Q: What is the target?

A: It is a 3D domain-containing protein, or possibly one domain of it, and the binder is a nanobody.

Q: Here is the target sequence: MLLISVVVTSFFLSACSGEPDGVKKTLSVTATAYTMREEETKKGNIGLAAWGDQLEPGMKSIAVSRDLIPMGLGHEAKVKIEGLNGYYVVRDKMNKRWKKKIDVFMGTDVEAAREWGKKKDIQITWWVPEEE

And the starting nanobody: QVQLQESGGGLVQPGGSLRLSCAASGFTVRSSFMSWVRQAPGEGREWVSVILPGGDRAYYVDSVKGRFTIARDNVKNTLYLLMDSLKSDDTAVYYCAKVDEDDDGNYKTYWGQGTQVTVSS

Backbone model:
């Protein structure tokens, strides 16, 4: 019997009106917020995230606790976060001591980070492609 | 060769209980991220629970917290989903899944055939 392995190319570019295809994952996590200082925005390597992305104010970005990465919250994963508009993108890792936690990047907006504070039981939703 | 075989599904009344089993071969359940995923009629697949390697740390979708328990038996190399206080919304095909990350950072998911759970009032 001949089995032809077909490399599956993920089709994530239906972003206009529909949710991504795949296994829907929804988890309640602890969510904090963090900022960078304005003088740090002028120096490239201070905003450098764990996978080499340069973080800049205005990006909808999160760091994730490392236990979430094998659940599909790796680099560039798109996530809906309860209480925030639009999709956020995973661009950073948290310290290994943290579990079931995200940290929301708020650029230089210290007041938004303070108002967000630390929120428990925040629902996040993401989709992991189905593979054979 | 990774193989997963689910069993233990069936017809149950609301408030009832079931235990799903997933017999695994070709790998060690203890050292793997093991998940249950369900698919209700006419819907996409929804992750239900994961158990992390080594210990007993497990995560659940909110709709099943306090009612479902994921567990494993390392001697039998078997994953379980203990389902209590079942509701009609729990009606679905339940799949056992193993998710690997390869050396290139790509995910590969191994699926069982699924077992039907029907909660009927």

Where do they meet?

A: Along a target strand spanning Val23 to Ser28 and a helix bearing Asp67, Pro70 and Met71, with Lys99 and Lys100 nearby. The nanobody uses both its framework and its CDR loops, numbered sequentially here rather than by an antibody scheme. All structures and outcomes are computed predictions about the interface, not measurements. Each mutant is compared with the parent, the best design so far.

Q: What does Tyr107→His + Thr109→Ile do in the nanobody's CDR3?

A: Tyr107 grazes target Pro70, Gly72 and Glu131, and Thr109 brushes target Glu131 and Glu132. The result is a large predicted loss. The mutant cannot be placed reliably, and such faint original contacts don't explain why.

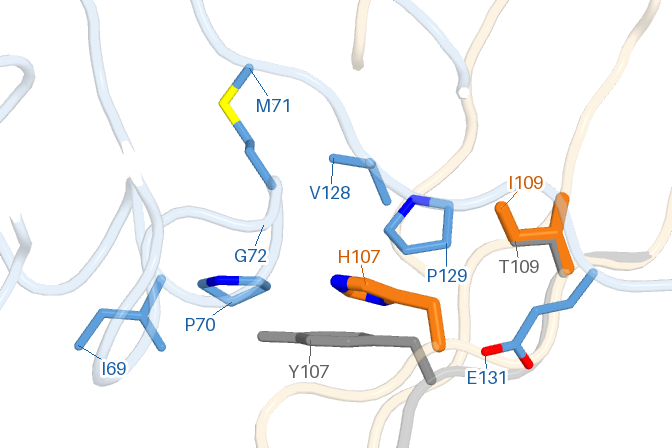
Tyr107→His + Thr109→Ile on the parent's pose near Pro70, Gly72 and Glu131, with old side chains gray, new ones orange and target residues blue. These views use one predicted model apiece and draw its polar contacts as dashes; the text goes by what most predictions agree on, which may be fewer bonds.

Q: And Tyr59→Phe + Tyr107→Phe?

A: Unlike the lightly engaged Tyr107, CDR2's Tyr59 nestles against target Leu27, Asp67, Met71 and Lys100, hydrogen-bonding to Asp67. Removing both hydroxyls brings a large predicted loss, with no dependable structure. Phenylalanine cannot make that hydrogen bond, which may contribute.

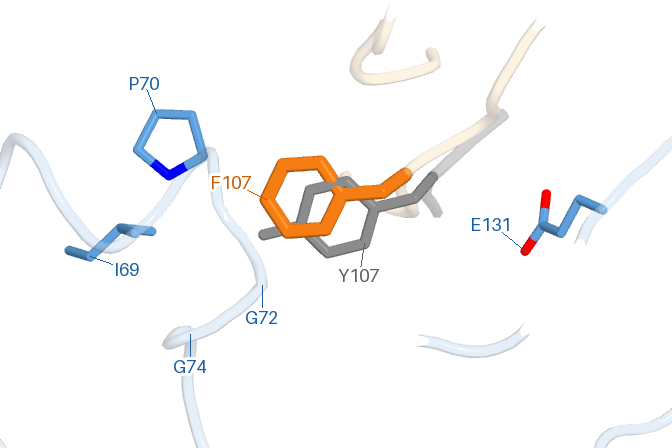
Tyr107→Phe on the parent's pose, near target Pro70 and Glu131.

Q: What about Lys108→Arg + Thr109→Tyr?

A: In CDR3, Lys108 hydrogen-bonds to the backbone of target Glu132, which Thr109 skims. This is a predicted loss. The new contacts are uncertain, but arginine keeps the charge, so shape or bulk may be responsible.

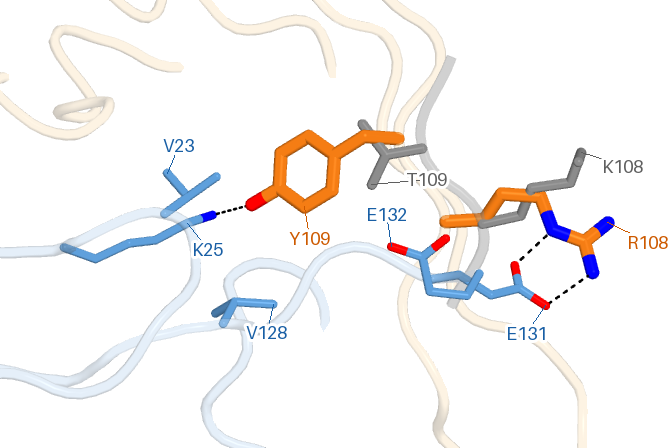
Lys108→Arg + Thr109→Tyr near target Glu131 and Glu132.

Q: And Lys108→Asn + Thr109→Tyr?

A: The same contacts are at stake, and the predicted loss is large. No clear arrangement emerges. Only position 108 differs from the previous mutant, suggesting that a long, positive side chain better suits the target's acidic tail.

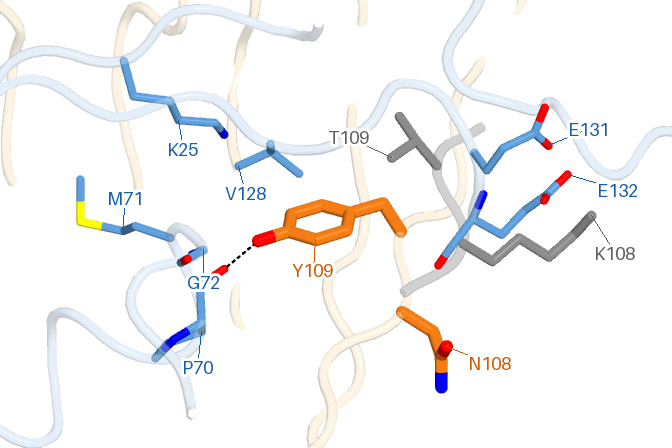
Lys108→Asn + Thr109→Tyr near target Val128, Glu131 and Glu132.

Q: How does Arg57→Gln + Thr109→Tyr fare?

A: Arg57, in CDR2, rests against target Lys99, while Thr109 borders the tail. A loss is predicted, and the placement is unresolved. Every mutant with Tyr109 loses, though none tests it alone.

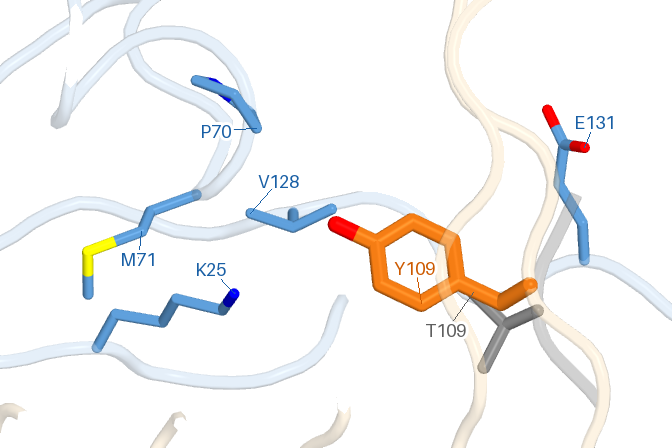
Thr109→Tyr near target Lys25, Val128 and Glu131.

Q: What of Arg57→Lys + Tyr59→Arg?

A: These CDR2 residues meet target Lys99 and the patch around Asp67, respectively. The pair gives a large predicted loss, without trustworthy contacts. Extra positive charge beside target Lys99 and Lys100 is plausibly unwelcome.

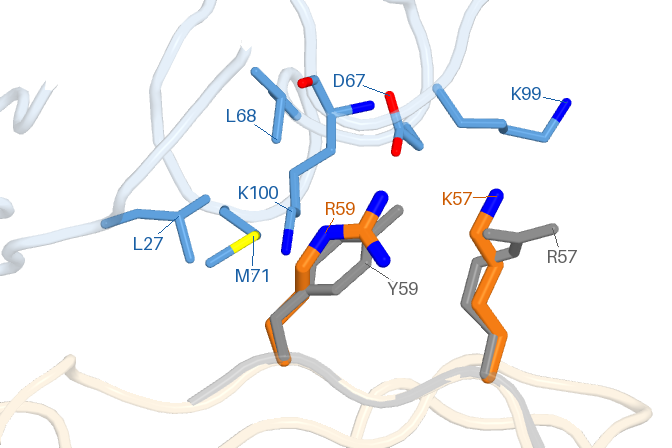
Arg57→Lys + Tyr59→Arg on the parent's pose, near target Asp67, Lys99 and Lys100.

Q: And Val50→Trp + Thr109→Lys?

A: Val50, in CDR2, sits against target Met71, and Thr109 lightly meets the tail. A large predicted loss follows. The geometry is unclear, but tryptophan may overfill valine's space.

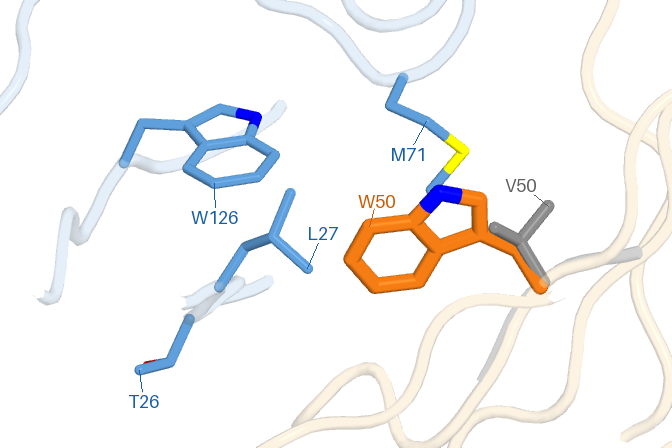
Val50→Trp near target Leu27, Met71 and Trp126.

Q: What happens with Asp56→Asn + Asn106→Phe?

A: Neither CDR2's Asp56 nor CDR3's Asn106 touches the target consistently. The predicted loss is large, and the nanobody has no settled position. Direct contacts offer no explanation.

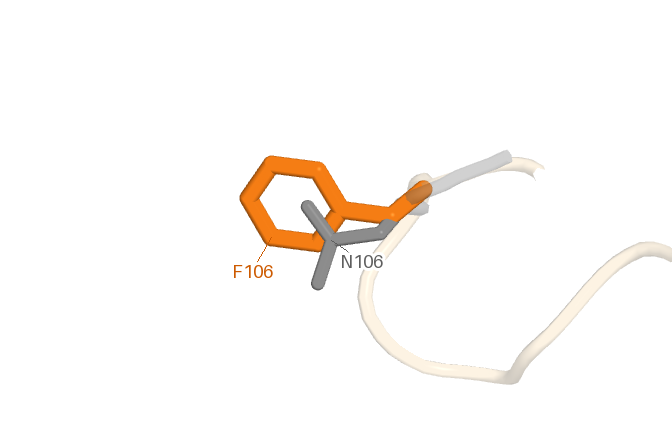
Asn106→Phe on the parent's pose, with no target residue close enough to draw.

Q: And Val99→Leu + Tyr107→Leu?

A: Both CDR3 residues graze target Pro70, with Tyr107 also reaching Gly72 and Glu131. This is a predicted gain, and the mutant becomes the parent. Leu107 now presses against Pro70, while Leu99 brushes target Lys25, Pro70 and Met71. Leucine at 107 may fit the nonpolar proline ring more snugly, though either substitution could contribute.

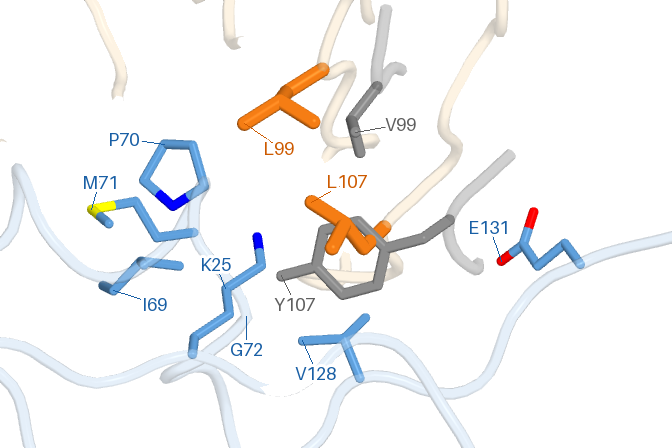
Val99→Leu + Tyr107→Leu near target Lys25, Pro70 and Met71.

Q: How about Tyr59→Leu + Leu107→Gln?

A: Tyr59 contacts target Leu27, Asp67 and Lys100, and Leu107 covers target Pro70. Replacing them produces a large predicted loss. New contacts can't be assigned, but leucine forfeits the Asp67 hydrogen bond, and polar glutamine probably suits proline less well.

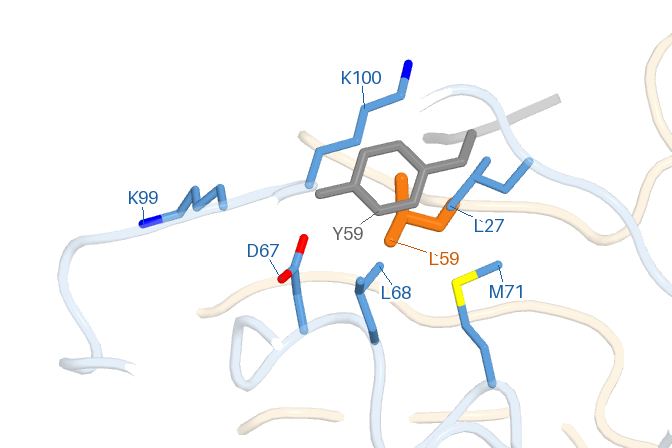
Tyr59→Leu near target Leu27, Asp67 and Lys100.

Q: And Tyr59→Gln + Glu101→Asp?

A: Tyr59 bonds to target Asp67, while CDR3's Glu101 just reaches target Ile69. Again the predicted loss is large and the structure doubtful. Glutamine can hydrogen-bond, but may be no substitute for a broad aromatic ring.

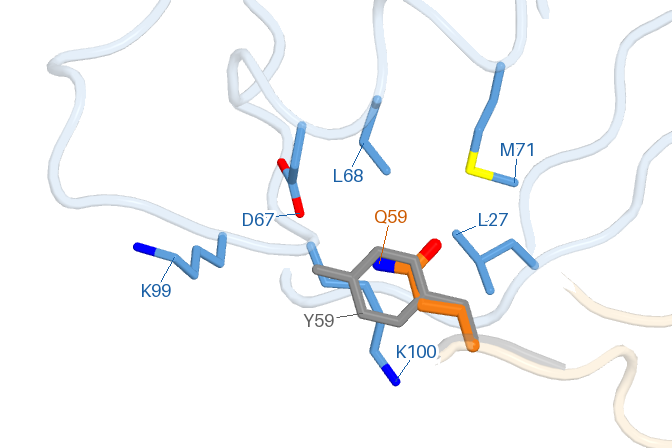
Tyr59→Gln on the parent's pose, near target Leu27 and Asp67.

Q: What does Leu52→Tyr + Arg57→His do?

A: In CDR2, Leu52 skims target Asp67 and Arg57 leans on target Lys99. The mutant shows a large predicted loss. With no reliable placement, crowding by two rigid rings is only a guess.

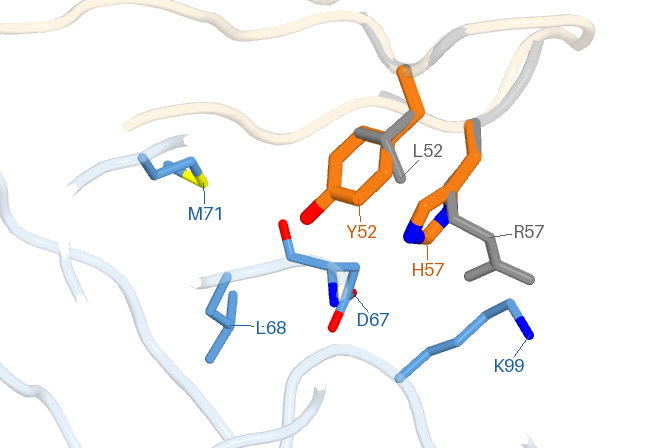
Leu52→Tyr + Arg57→His on the parent's pose, near target Asp67 and Lys99.

Q: And Leu99→Asp + Thr109→Ser?

A: Leu99 lightly touches target Lys25, Pro70 and Met71, and Thr109 grazes target Glu131. A large predicted gain makes this the parent, with Leu107 retained. Asp99 only brushes Lys25 and Pro70, and Ser109 has no lasting contact. Aspartate may complement the lysine's charge, and Leu107 now also lies against target Gly72 and Val128, but the contacts don't fully explain so big a change.

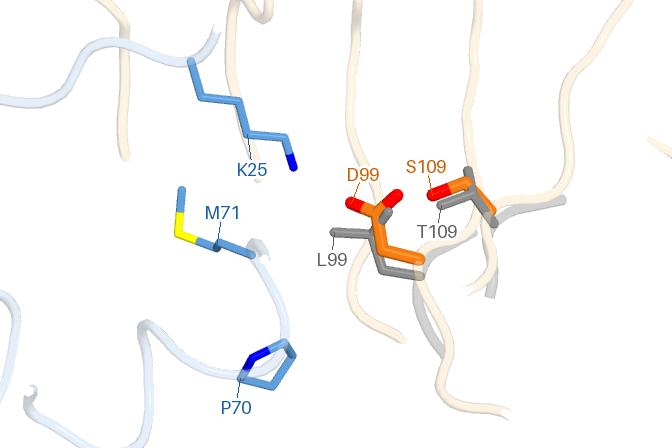
Leu99→Asp + Thr109→Ser near target Lys25, Pro70 and Met71.

Q: What about Leu52→Thr + Tyr59→Leu?

A: Both meet target Asp67, Leu52 faintly and Tyr59 through packing and a hydrogen bond. The outcome is a large predicted loss with an ill-defined interface. Smaller side chains may leave this patch poorly covered.

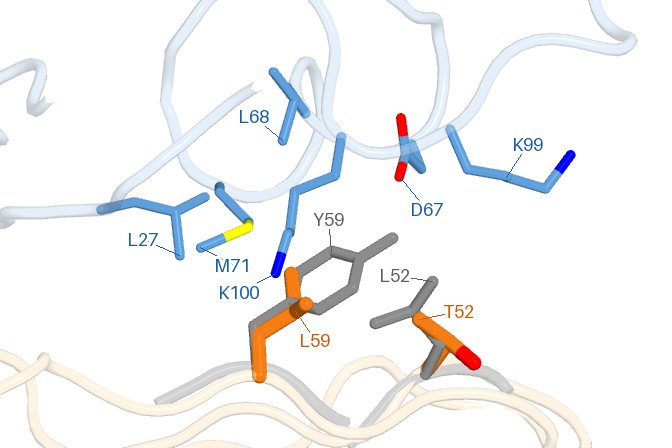
Leu52→Thr + Tyr59→Leu on the parent's pose, near target Asp67 and Met71.

Q: And Asp102→Ser + Leu107→Asp?

A: In CDR3, Asp102 has no regular partner, whereas Leu107 lies against target Pro70, Gly72 and Val128. A large loss is predicted. The arrangement is uncertain, but burying a charge on that nonpolar surface would probably be costly.

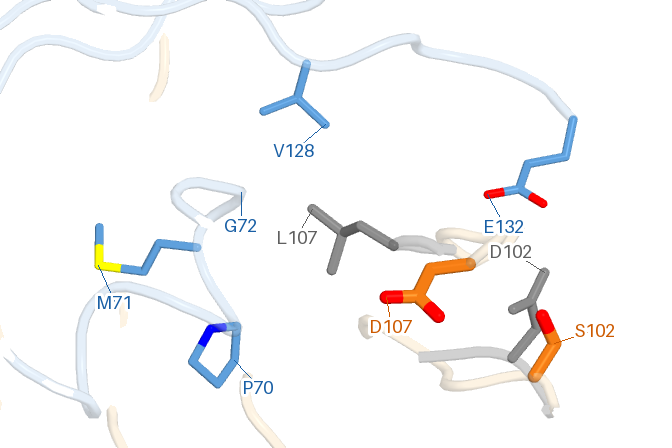
Asp102→Ser + Leu107→Asp on the parent's pose, near target Pro70, Gly72 and Val128.

Q: How does Tyr59→Phe + Asp99→Arg fare?

A: Tyr59 hydrogen-bonds to target Asp67, and Asp99 grazes target Lys25. The predicted loss is large, leaving no credible pose. The missing hydroxyl, a positive charge near Lys25, or both could be responsible.

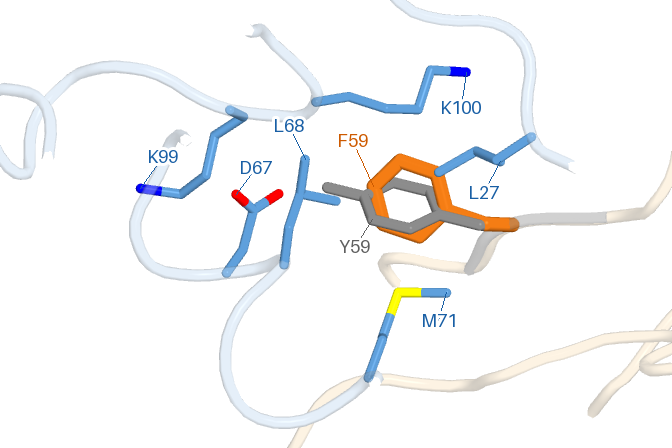
Tyr59→Phe on the parent's pose, near target Asp67 and Lys100.

Q: Which design comes out best?

A: The one carrying Val99→Asp + Tyr107→Leu + Thr109→Ser, a large predicted gain over the start, with a confidently modelled interface. Its sequence is: QVQLQESGGGLVQPGGSLRLSCAASGFTVRSSFMSWVRQAPGEGREWVSVILPGGDRAYYVDSVKGRFTIARDNVKNTLYLLMDSLKSDDTAVYYCAKDDEDDDGNLKSYWGQGTQVTVSS

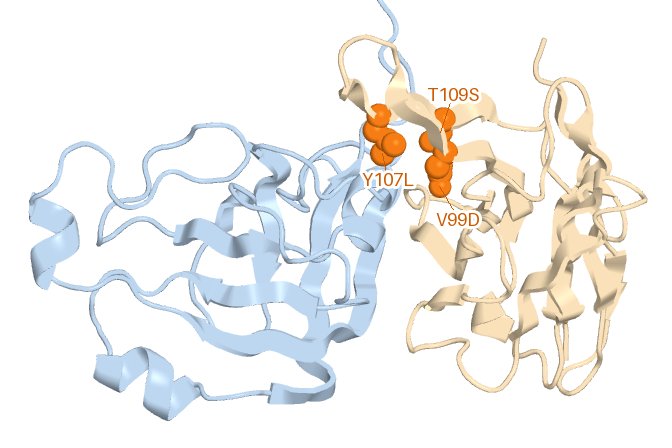
The whole complex, target pale blue and binder pale orange, with Val99→Asp + Tyr107→Leu + Thr109→Ser as orange spheres.

Q: So what does this target want from a binder?

A: The predictions favor nonpolar cover for the target's helix: binder Phe33 and Leu107 on Pro70, and binder Trp47, Val50 and Tyr59 on Met71. In the framework, Arg45 and Trp47 make backbone hydrogen bonds with target Lys24, Val37 and Trp111 meet target Val23, and Asp62 bonds to target Ser28, though no mutant tests these.

They also favor keeping the ring and hydroxyl of binder Tyr59 beside target Asp67, Arg57 against target Lys99, and Lys108 by the acidic tail. In CDR3, leucine at 107 does best alongside aspartate at 99 and a small serine at 109.

Because the substitutions come in pairs, individual preferences remain inferences. With that caution, the predictions argue against replacing binder Tyr59, adding bulk at 50 or 109, making 107 polar or charged, or putting more positive charge near the target's lysines.